The site on this target, a microcompartments protein from Synergistales, posed a problem of mixed chemistry. Much of it was loop, rich in proline, glycine, alanine and valine, offering small nonpolar surfaces and exposed backbone, with acidic and basic side chains close by. A binder had to cover the former while compensating any polar group that it took out of water.

Target sequence: MALIHRLIQAPSETTRAMLARRMGLRKDEAVPGPWGAVLLVQGQVADLFAAVDVGAKAAPVSVREVWGNCPQHLNTVAFWGTAADVRQVLSALKNEGVLA

Starting antibody Fv: VH: EVQLQESGPSLVKPSQTLSLTCSVTGDSVTFHFRSWIRKFPGNKLEYMGYISENGKTSYHPSLKSRISITRDTSKNQYYLQLNSVTTEDTATYYCARDSFAYWGQGTSVTVSS VL: DIVLTQSPATLSVTPGDSVSLSCRASQSVSDTLHWYQQKSHESPRLLIKYASERLSGIPSRFSGSGSGTDFTLSINSVETEDFGMYFCQQDYSSPFTFGGGTKLEIK

Co-folded model of the target and the binder:
Amino acid sequence: MALIHRLIQAPSETTRAMLARRMGLRKDEAVPGPWGAVLLVQGQVADLFAAVDVGAKAAPVSVREVWGNCPQHLNTVAFWGTAADVRQVLSALKNEGVLA
Amino acid sequence: EVQLQESGPSLVKPSQTLSLTCSVTGDSVTFHFRSWIRKFPGNKLEYMGYISENGKTSYHPSLKSRISITRDTSKNQYYLQLNSVTTEDTATYYCARDSFAYWGQGTSVTVSS
Amino acid sequence: DIVLTQSPATLSVTPGDSVSLSCRASQSVSDTLHWYQQKSHESPRLLIKYASERLSGIPSRFSGSGSGTDFTLSINSVETEDFGMYFCQQDYSSPFTFGGGTKLEIK
Repeated sequence: MALIHRLIQAPSETTRAMLARRMGLRKDEAVPGPWGAVLLVQGQVADLFAAVDVGAKAAPVSVREVWGNCPQHLNTVAFWGTAADVRQVLSALKNEGVLA
Repeated sequence: EVQLQESGPSLVKPSQTLSLTCSVTGDSVTFHFRSWIRKFPGNKLEYMGYISENGKTSYHPSLKSRISITRDTSKNQYYLQLNSVTTEDTATYYCARDSFAYWGQGTSVTVSS
Repeated sequence: DIVLTQSPATLSVTPGDSVSLSCRASQSVSDTLHWYQQKSHESPRLLIKYASERLSGIPSRFSGSGSGTDFTLSINSVETEDFGMYFCQQDYSSPFTFGGGTKLEIK
């Protein structure tokens, strides 16, 4: 099973900017915060939608697709918010057995 | 230009519910986290809570039993309700957007008999 | 709760002086520590986010440094419009908390 994940605590300004560009966020005034942490989750589409639903229900975080080269190919999702909220998402995903 | 403006009563009696409105212009209330912060006499700031883009809330644990933050997307507003107020809730109340780069002007609320 | 302790409580200076304001966290907040200025009868104004990132439009005389538990806001050559209150704030962990503030006043 299933999804690769990476937890980034206190992501750098460069990391936030690169993620925002690939998430369809408006560039300057539209980048939502807080960015205490970012959880990236990657894998197959069906597993990703299950993870999105679990994570969105687990904590008050922002959730977005991270665009790849092909706009029809969903393979990566980001959850971000406070570090505490993102850790709660990570815990919920682990409890559901969706992470590798 | 993003602007936030608080409105509501300036005087509330003890045991009543404090209800405040934050009117948002320049972006959508569903975009970004939307917060309430208050400043007590003596310049102490307290972060009360927020509502996230997906509508979930996070509250200060000391307020959790009596606070509610909600929003109305059709009016582009979000709200604070604080139940069972006491004189210790006397403060200037601010609405703010995530990262706290955008604050309202603040509204002074006195809780007194 | 993460306690932010600001020192000194009051800092009396003459315009042109350079100053440093301290914020110490009771446990690590990584670099999710932010600095605000609040003048009399105004709303707080964000100066520095994530310990060292100055917002657009904030004068270059303001700078921030530190990580973990010890943070500093520096003001090179204080100007008359800089007098007021300064607060640090963390959003690393709920509940989010503010420091008690430092008052920067004219000597």

Nothing was measured in the laboratory: a prediction model supplied the structures and judged each effect at the interface. Numbering is sequential along each chain and follows no antibody scheme. Binder residues are marked heavy or light, and each mutant was made from, and compared with, the best design so far, called the reference.

## Heavy His32→Ile

In terms of predicted binding, heavy His32→Ile made the Fv inferior to the reference. This CDR-H1 histidine had rested against target Pro32, and with isoleucine there the model could not place the binder reliably. A branched aliphatic side chain may have fitted beside the proline less easily than a flat, polar ring, but there were no trustworthy new contacts to confirm that.

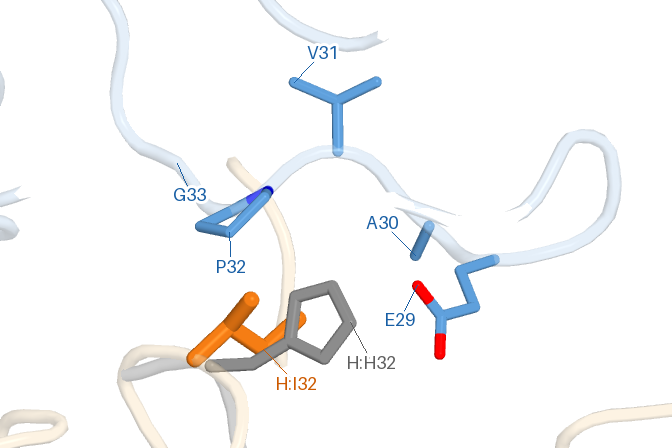
Heavy His32→Ile beside target Glu29 to Gly33, with the old side chain in gray, the new one in orange and target residues in blue. Throughout, dashed lines are the polar contacts of just the one model drawn; a bond that most other predictions lack is treated as absent in the text.

## Heavy Phe33→Ile, light Thr32→Glu and light Glu53→Tyr

The mutant combining heavy Phe33→Ile, light Thr32→Glu and light Glu53→Tyr behaved in the model as a severely compromised binder. Heavy Phe33 had covered target Gly33, Pro34 and Val61. Light Thr32 had only grazed target Ala10, Trp35 and Gly36, while light Glu53 had formed a salt bridge with target Arg16 despite lying against the like charge of target Glu13. No dependable complex emerged, and the damage could not be assigned to any one replacement.

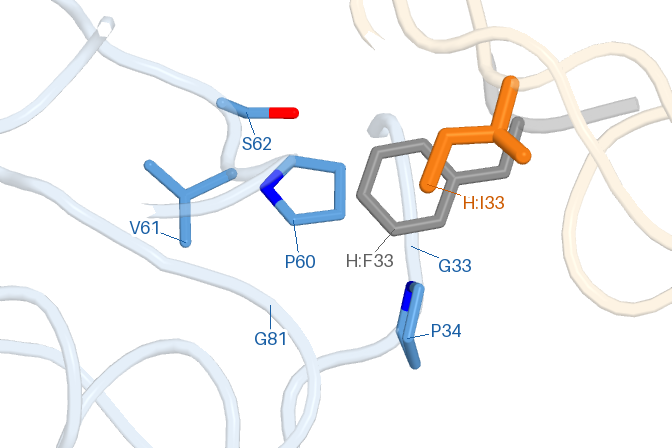
Heavy Phe33→Ile, with target Gly33, Pro34, Pro60 and Val61.

## Heavy Phe31→His, Phe33→Asp and Tyr102→Ser

For heavy Phe31→His, Phe33→Asp and Tyr102→Ser, the predicted outcome was a large loss of affinity. Heavy Phe31 had touched target Ala30, and heavy Tyr102 had made no consistent contact. Putting a carboxylate where heavy Phe33 had met proline and valine seemed the likeliest cost, since charge is expensive to bury. That remained an inference, because the replacements came together and the mutant's position was uncertain.

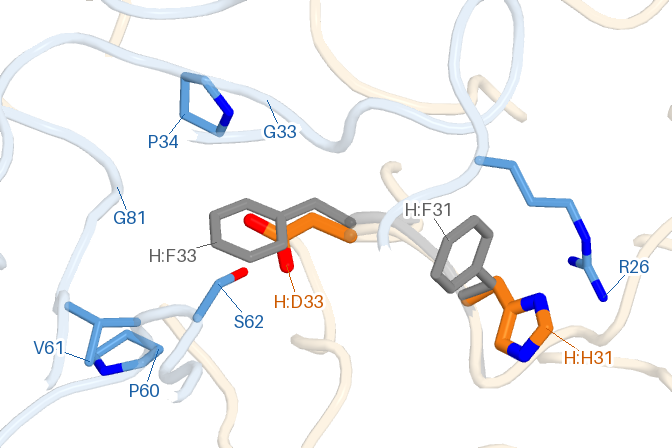
Heavy Phe33→Asp and Phe31→His laid onto the reference pose, with target Arg26, Gly33, Pro34 and Val61.

## Light Tyr50→Gln

The replacement modelled here was light Tyr50→Gln, and it appeared to impair binding. This CDR-L2 tyrosine had lain against target Arg16 and Trp35 and hydrogen-bonded to the tryptophan's backbone. Glutamine can also form hydrogen bonds, but it lacks the broad aromatic face, which may have been what mattered. The mutant gave no reliable arrangement to inspect.

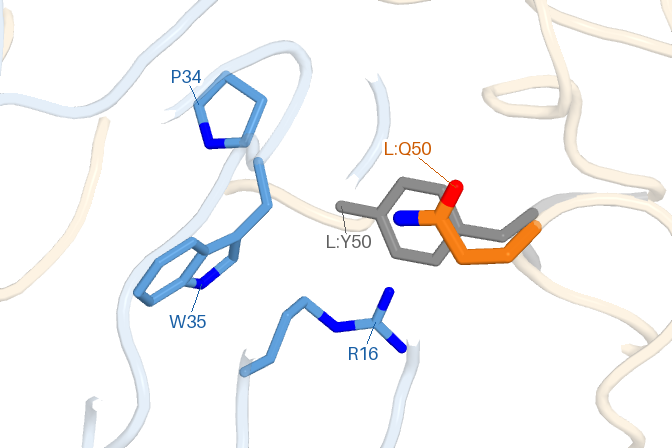
Light Tyr50→Gln superimposed on the reference pose, with target Arg16, Pro34 and Trp35.

## Heavy His32→Arg, Glu53→Ala and Asn54→Trp

With heavy His32→Arg, Glu53→Ala and Asn54→Trp installed, the Fv was expected to be a far inferior binder. In CDR-H2, heavy Glu53 had paired with target Arg64 and hydrogen-bonded to target Ser62, and like heavy His32 it had touched target Pro32. Heavy Asn54 had bonded to the backbone of target Val61. The mutant, which could not be placed with confidence, gave up those polar groups while adding bulk and positive charge, and any of these changes could have hurt.

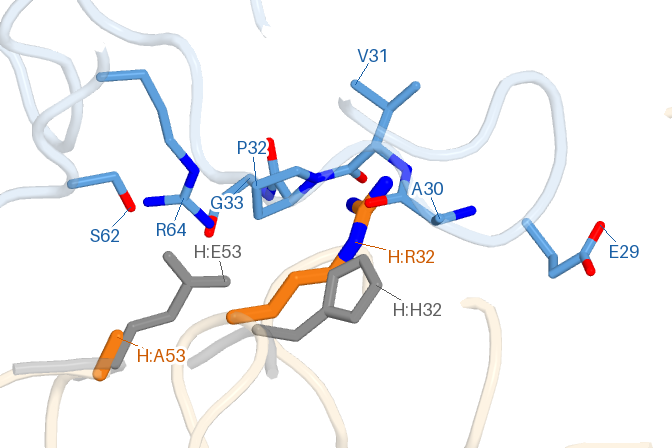
Heavy His32→Arg and Glu53→Ala laid onto the reference pose, with target Pro32, Ser62 and Arg64.

## Heavy Phe33→His

As far as predicted binding went, heavy Phe33→His left the Fv on par with the reference. Histidine exchanged the phenyl ring's packing against target Gly33, Pro34 and Val61 for a hydrogen bond to that glycine's backbone. Elsewhere, heavy Ser99 gained a bond to the backbone of target Val31 and light Asp31 a salt bridge with target Arg16, while heavy Glu53 came away from target Pro32. Polar gains apparently balanced the lost packing, and the phenylalanine stayed.

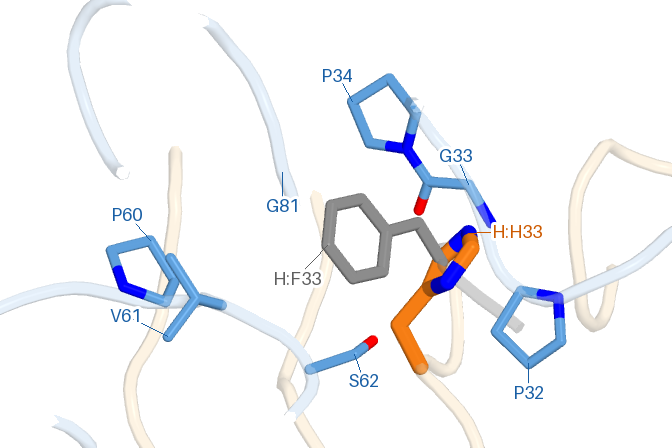
Heavy Phe33→His, with target Pro32, Gly33, Pro34 and Val61.

## Heavy Glu53→Leu

Mutant heavy Glu53→Leu behaved as a badly weakened binder in the prediction. Leucine could in principle still have touched target Pro32, but it could neither pair with target Arg64 nor hydrogen-bond to target Ser62. No credible complex formed, suggesting that the glutamate's value lay in its carboxylate.

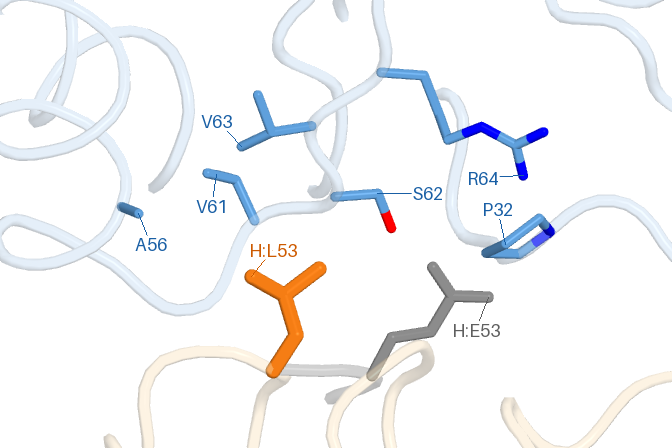
Heavy Glu53→Leu, with target Pro32, Ser62 and Arg64.

## Heavy Tyr50→Ile, Glu53→Arg and Asn54→Gln

Heavy Tyr50→Ile, Glu53→Arg and Asn54→Gln together gave a steep loss of predicted affinity. Heavy Tyr50 had leaned on target Pro60 and hydrogen-bonded to target Asp85. The mutant removed that hydroxyl, lengthened the amide side chain that had reached the backbone of target Val61, and reversed the charge facing target Arg64. Repulsion was plausible, but with the geometry unresolved it could not be separated from the other changes.

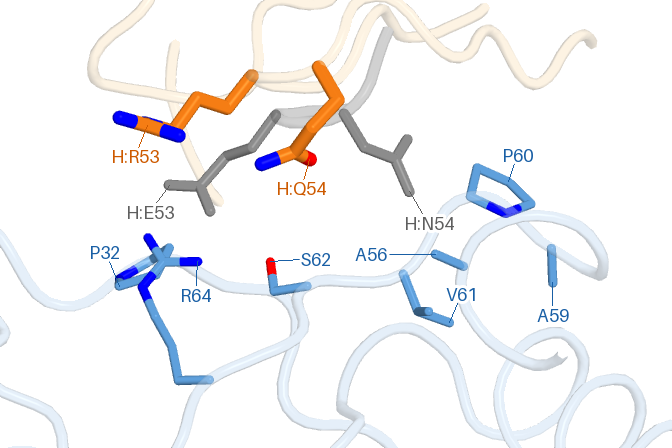
Heavy Glu53→Arg and Asn54→Gln overlaid on the reference pose, with target Ala56, Val61, Ser62 and Arg64.

## Heavy Glu53→Tyr

Heavy Glu53→Tyr was modelled next, and it appeared to impair binding greatly. Again the binder found no well-defined position. Tyrosine offered a hydroxyl, but on a bulky ring and with no charge to complement target Arg64. Taken with the leucine result, this pointed to a need for an acid here.

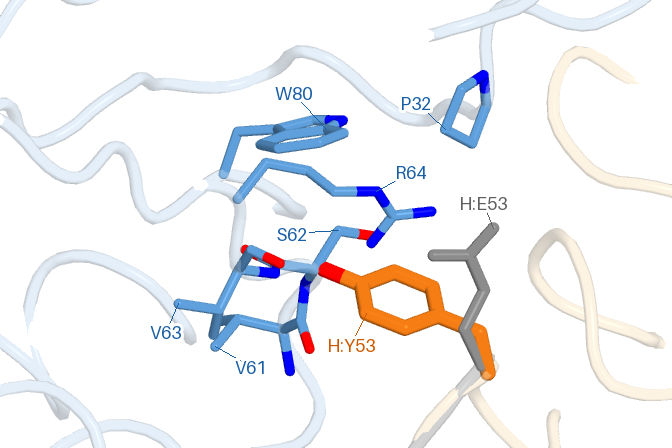
Heavy Glu53→Tyr laid onto the reference pose, with target Pro32, Ser62, Arg64 and Trp80.

## Heavy Asp98→Tyr

With heavy Asp98→Tyr in place, the Fv was predicted to be a superior binder. The CDR-H3 aspartate had touched target Pro32 and Gly33 and hydrogen-bonded to the glycine's backbone. Tyrosine gave up that bond but lay along the whole stretch from target Val31 to Pro34. Heavy Phe33 also gained a main-chain hydrogen bond with the backbone of target Pro32, and light Asp31 paired with target Arg16. A ring probably suited this uncharged loop better than a carboxylate did. This mutant replaced the starting design as the reference.

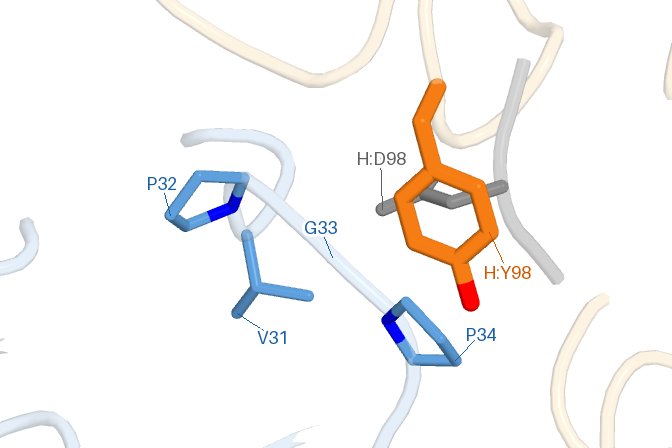
Heavy Asp98→Tyr, with target Val31, Pro32, Gly33 and Pro34.

## Heavy Lys56→Leu

In terms of computed binding, heavy Lys56→Leu made the Fv superior to the reference. The CDR-H2 lysine had run alongside target Lys57, Ala59 and Pro60, bonding to the backbone of the first. Leucine kept only the alanine and proline contacts, so extra contact did not explain the gain. It may have helped to cover that nonpolar patch without bringing a positive charge near target Lys57. The leucine was carried forward.

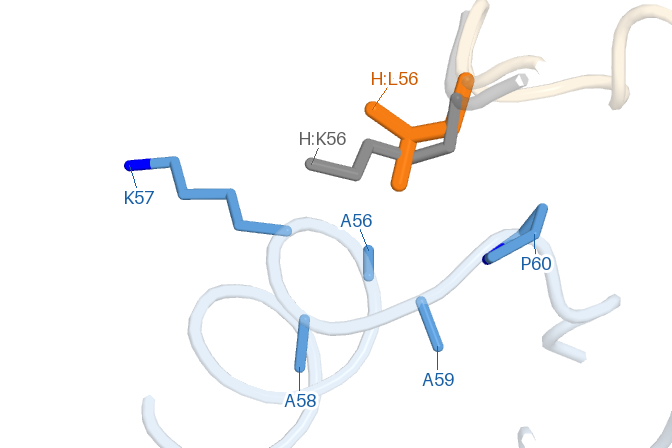
Heavy Lys56→Leu, with target Lys57, Ala59 and Pro60.

## Light Thr32→Asn

Mutant light Thr32→Asn behaved in the model as an improved binder. The CDR-L1 threonine had merely brushed target Trp35, whereas asparagine hydrogen-bonded to its backbone. The amide reaches a little farther than threonine's hydroxyl, which presumably closed the gap. This replacement joined the reference.

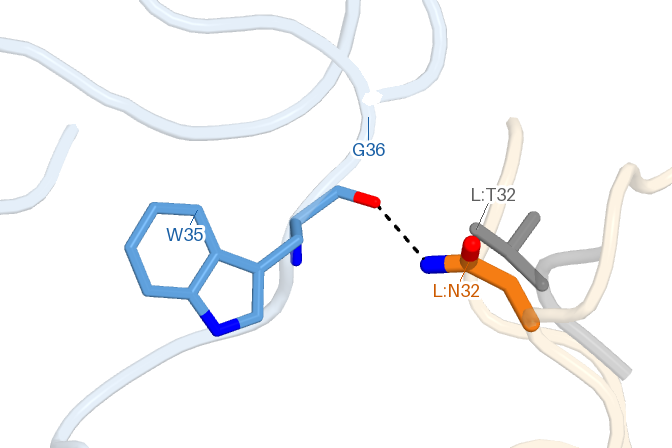
Light Thr32→Asn, with target Trp35 and Gly36.

## Heavy Phe33→Trp

For heavy Phe33→Trp, the predicted outcome was a loss of affinity. The indole retained the contacts with target Gly33, Pro34 and Val61, reached target Pro60 and Gly81, and hydrogen-bonded to target Ser62. However, the main-chain bond with target Pro32 disappeared, and light Phe96 lost touch with target Pro34. The larger ring may have won its contacts at the expense of the surrounding fit, and phenylalanine was retained.

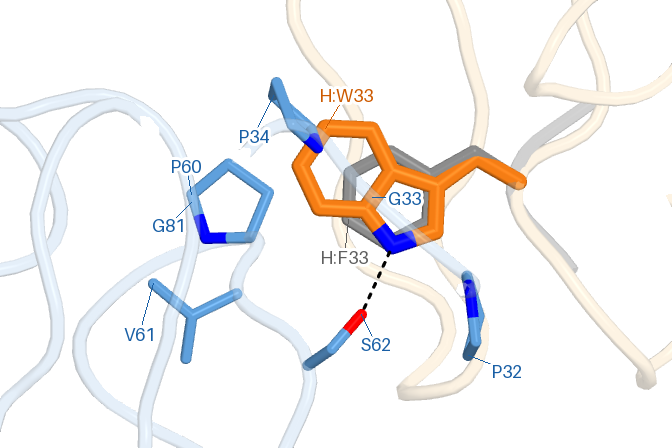
Heavy Phe33→Trp, with target Pro32, Pro34, Pro60, Ser62 and Gly81.

## Heavy Tyr98→Val

The model here carried heavy Tyr98→Val, which appeared to weaken binding. In the reference, tyrosine had covered target Pro32, Gly33 and Pro34, but valine scarcely reached the last two. Heavy Phe33 lost its backbone bond to target Pro32 and its contact with target Pro34, and light Asp31 parted from target Arg16. A new bond from heavy His32 to the backbone of target Ala30 did not compensate. Hydrophobicity without the ring's reach seemed insufficient, and tyrosine stayed.

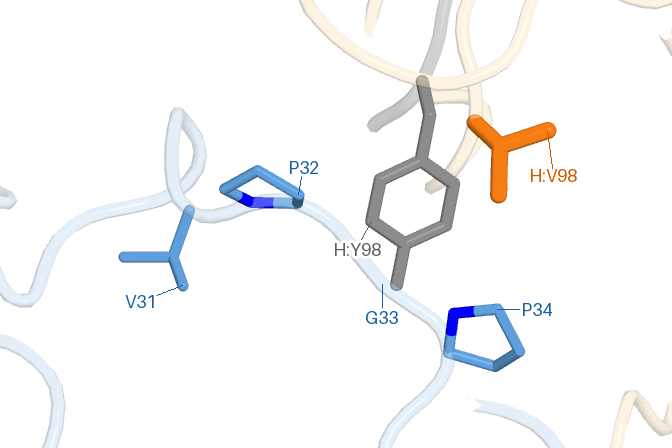
Heavy Tyr98→Val, with target Val31 to Pro34.

## Heavy Phe31→Leu, heavy His32→Ser and light Glu53→Arg

With heavy Phe31→Leu, heavy His32→Ser and light Glu53→Arg installed, the Fv was expected to be a better binder. Heavy position 31 made no persistent contact before or after, and heavy Ser32 kept the histidine's contact with target Pro32 but not with target Ala30. Light Glu53 had paired with target Arg16 at the price of sitting near target Glu13, whereas arginine formed salt bridges with target Glu13 and Asp28.

Heavy Arg97 also bonded to the backbone of target Glu29, heavy Tyr102 settled against that residue, and heavy Phe33 against target Pro32, although light Tyr50 lost its packing with target Trp35. The charge reversal was an attractive explanation, but no mutant isolated it. All three replacements entered the reference.

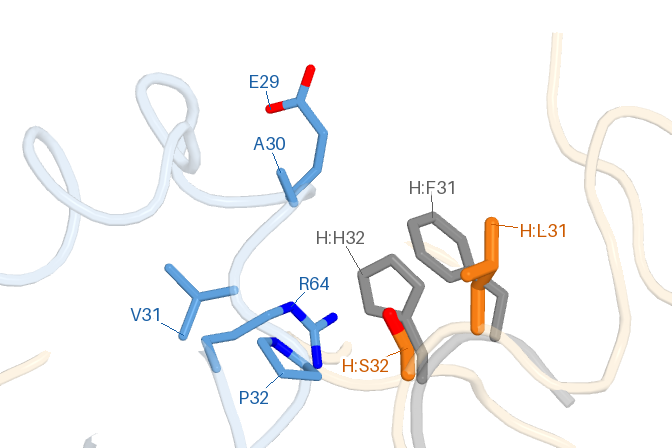
Heavy His32→Ser and Phe31→Leu, with target Glu29, Ala30, Val31 and Pro32.

## Heavy Phe33→Trp in the new background

Judged by predicted binding, heavy Phe33→Trp made this Fv far inferior to the reference. Tryptophan again added target Pro60, Gly81 and Ser62 to its partners, this time keeping the backbone bond with target Pro32, and light Tyr50 returned to target Trp35. Yet light Lys49 lost a salt bridge with target Asp28, and light Phe96 again left target Pro34. Both tryptophan mutants thus suggested a disturbed seating of the light chain, though the contacts did not fully explain so large a drop. The reference was unchanged.

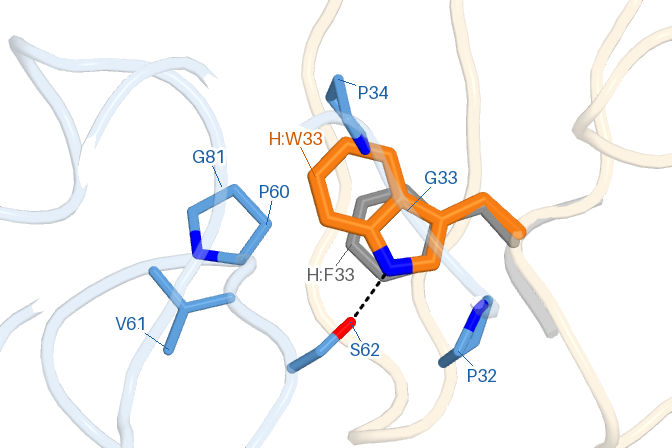
Heavy Phe33→Trp, with target Pro32 to Pro34, Pro60 to Ser62, and Gly81.

## The final design and what the target favored

The best design carried heavy Phe31→Leu, His32→Ser, Lys56→Leu and Asp98→Tyr, with light Thr32→Asn and Glu53→Arg. It was predicted to bind far better than the start, and its interface was modelled with confidence.

Final Fv: VH: EVQLQESGPSLVKPSQTLSLTCSVTGDSVTLSFRSWIRKFPGNKLEYMGYISENGLTSYHPSLKSRISITRDTSKNQYYLQLNSVTTEDTATYYCARYSFAYWGQGTSVTVSS VL: DIVLTQSPATLSVTPGDSVSLSCRASQSVSDNLHWYQQKSHESPRLLIKYASRRLSGIPSRFSGSGSGTDFTLSINSVETEDFGMYFCQQDYSSPFTFGGGTKLEIK

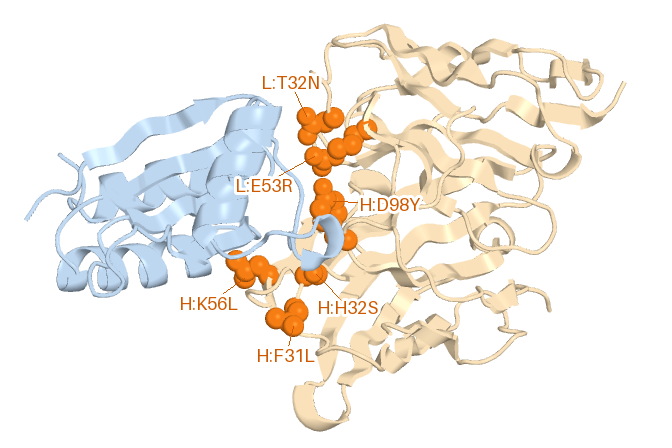
The whole final complex, with the target in pale blue, the binder in pale orange and the side chains that differ from the start as orange spheres.

The predictions favored aromatic cover over the target loop from Val31 to Pro34, supplied by heavy Phe33 and Tyr98, together with an acid at heavy 53 facing target Arg64. Around that core they favored leucine at heavy 56 against target Ala59 and Pro60, an amide at light 32 for the backbone of target Trp35, and tyrosine at light 50 against target Arg16, which light Asp31 paired with. The best model also had heavy Asn54 and Arg97 bonding to target backbone, and basic light Lys49 and Arg53 at the acidic patch of target Glu13 and Asp28, although none of these was tested alone.

They disfavored leucine or tyrosine in place of heavy Glu53, isoleucine at heavy 32, valine at heavy 98 and glutamine at light 50. At heavy 33, histidine was tolerated but tryptophan was not, even though it touched more of the target, so the predicted preference there was for a ring of moderate size.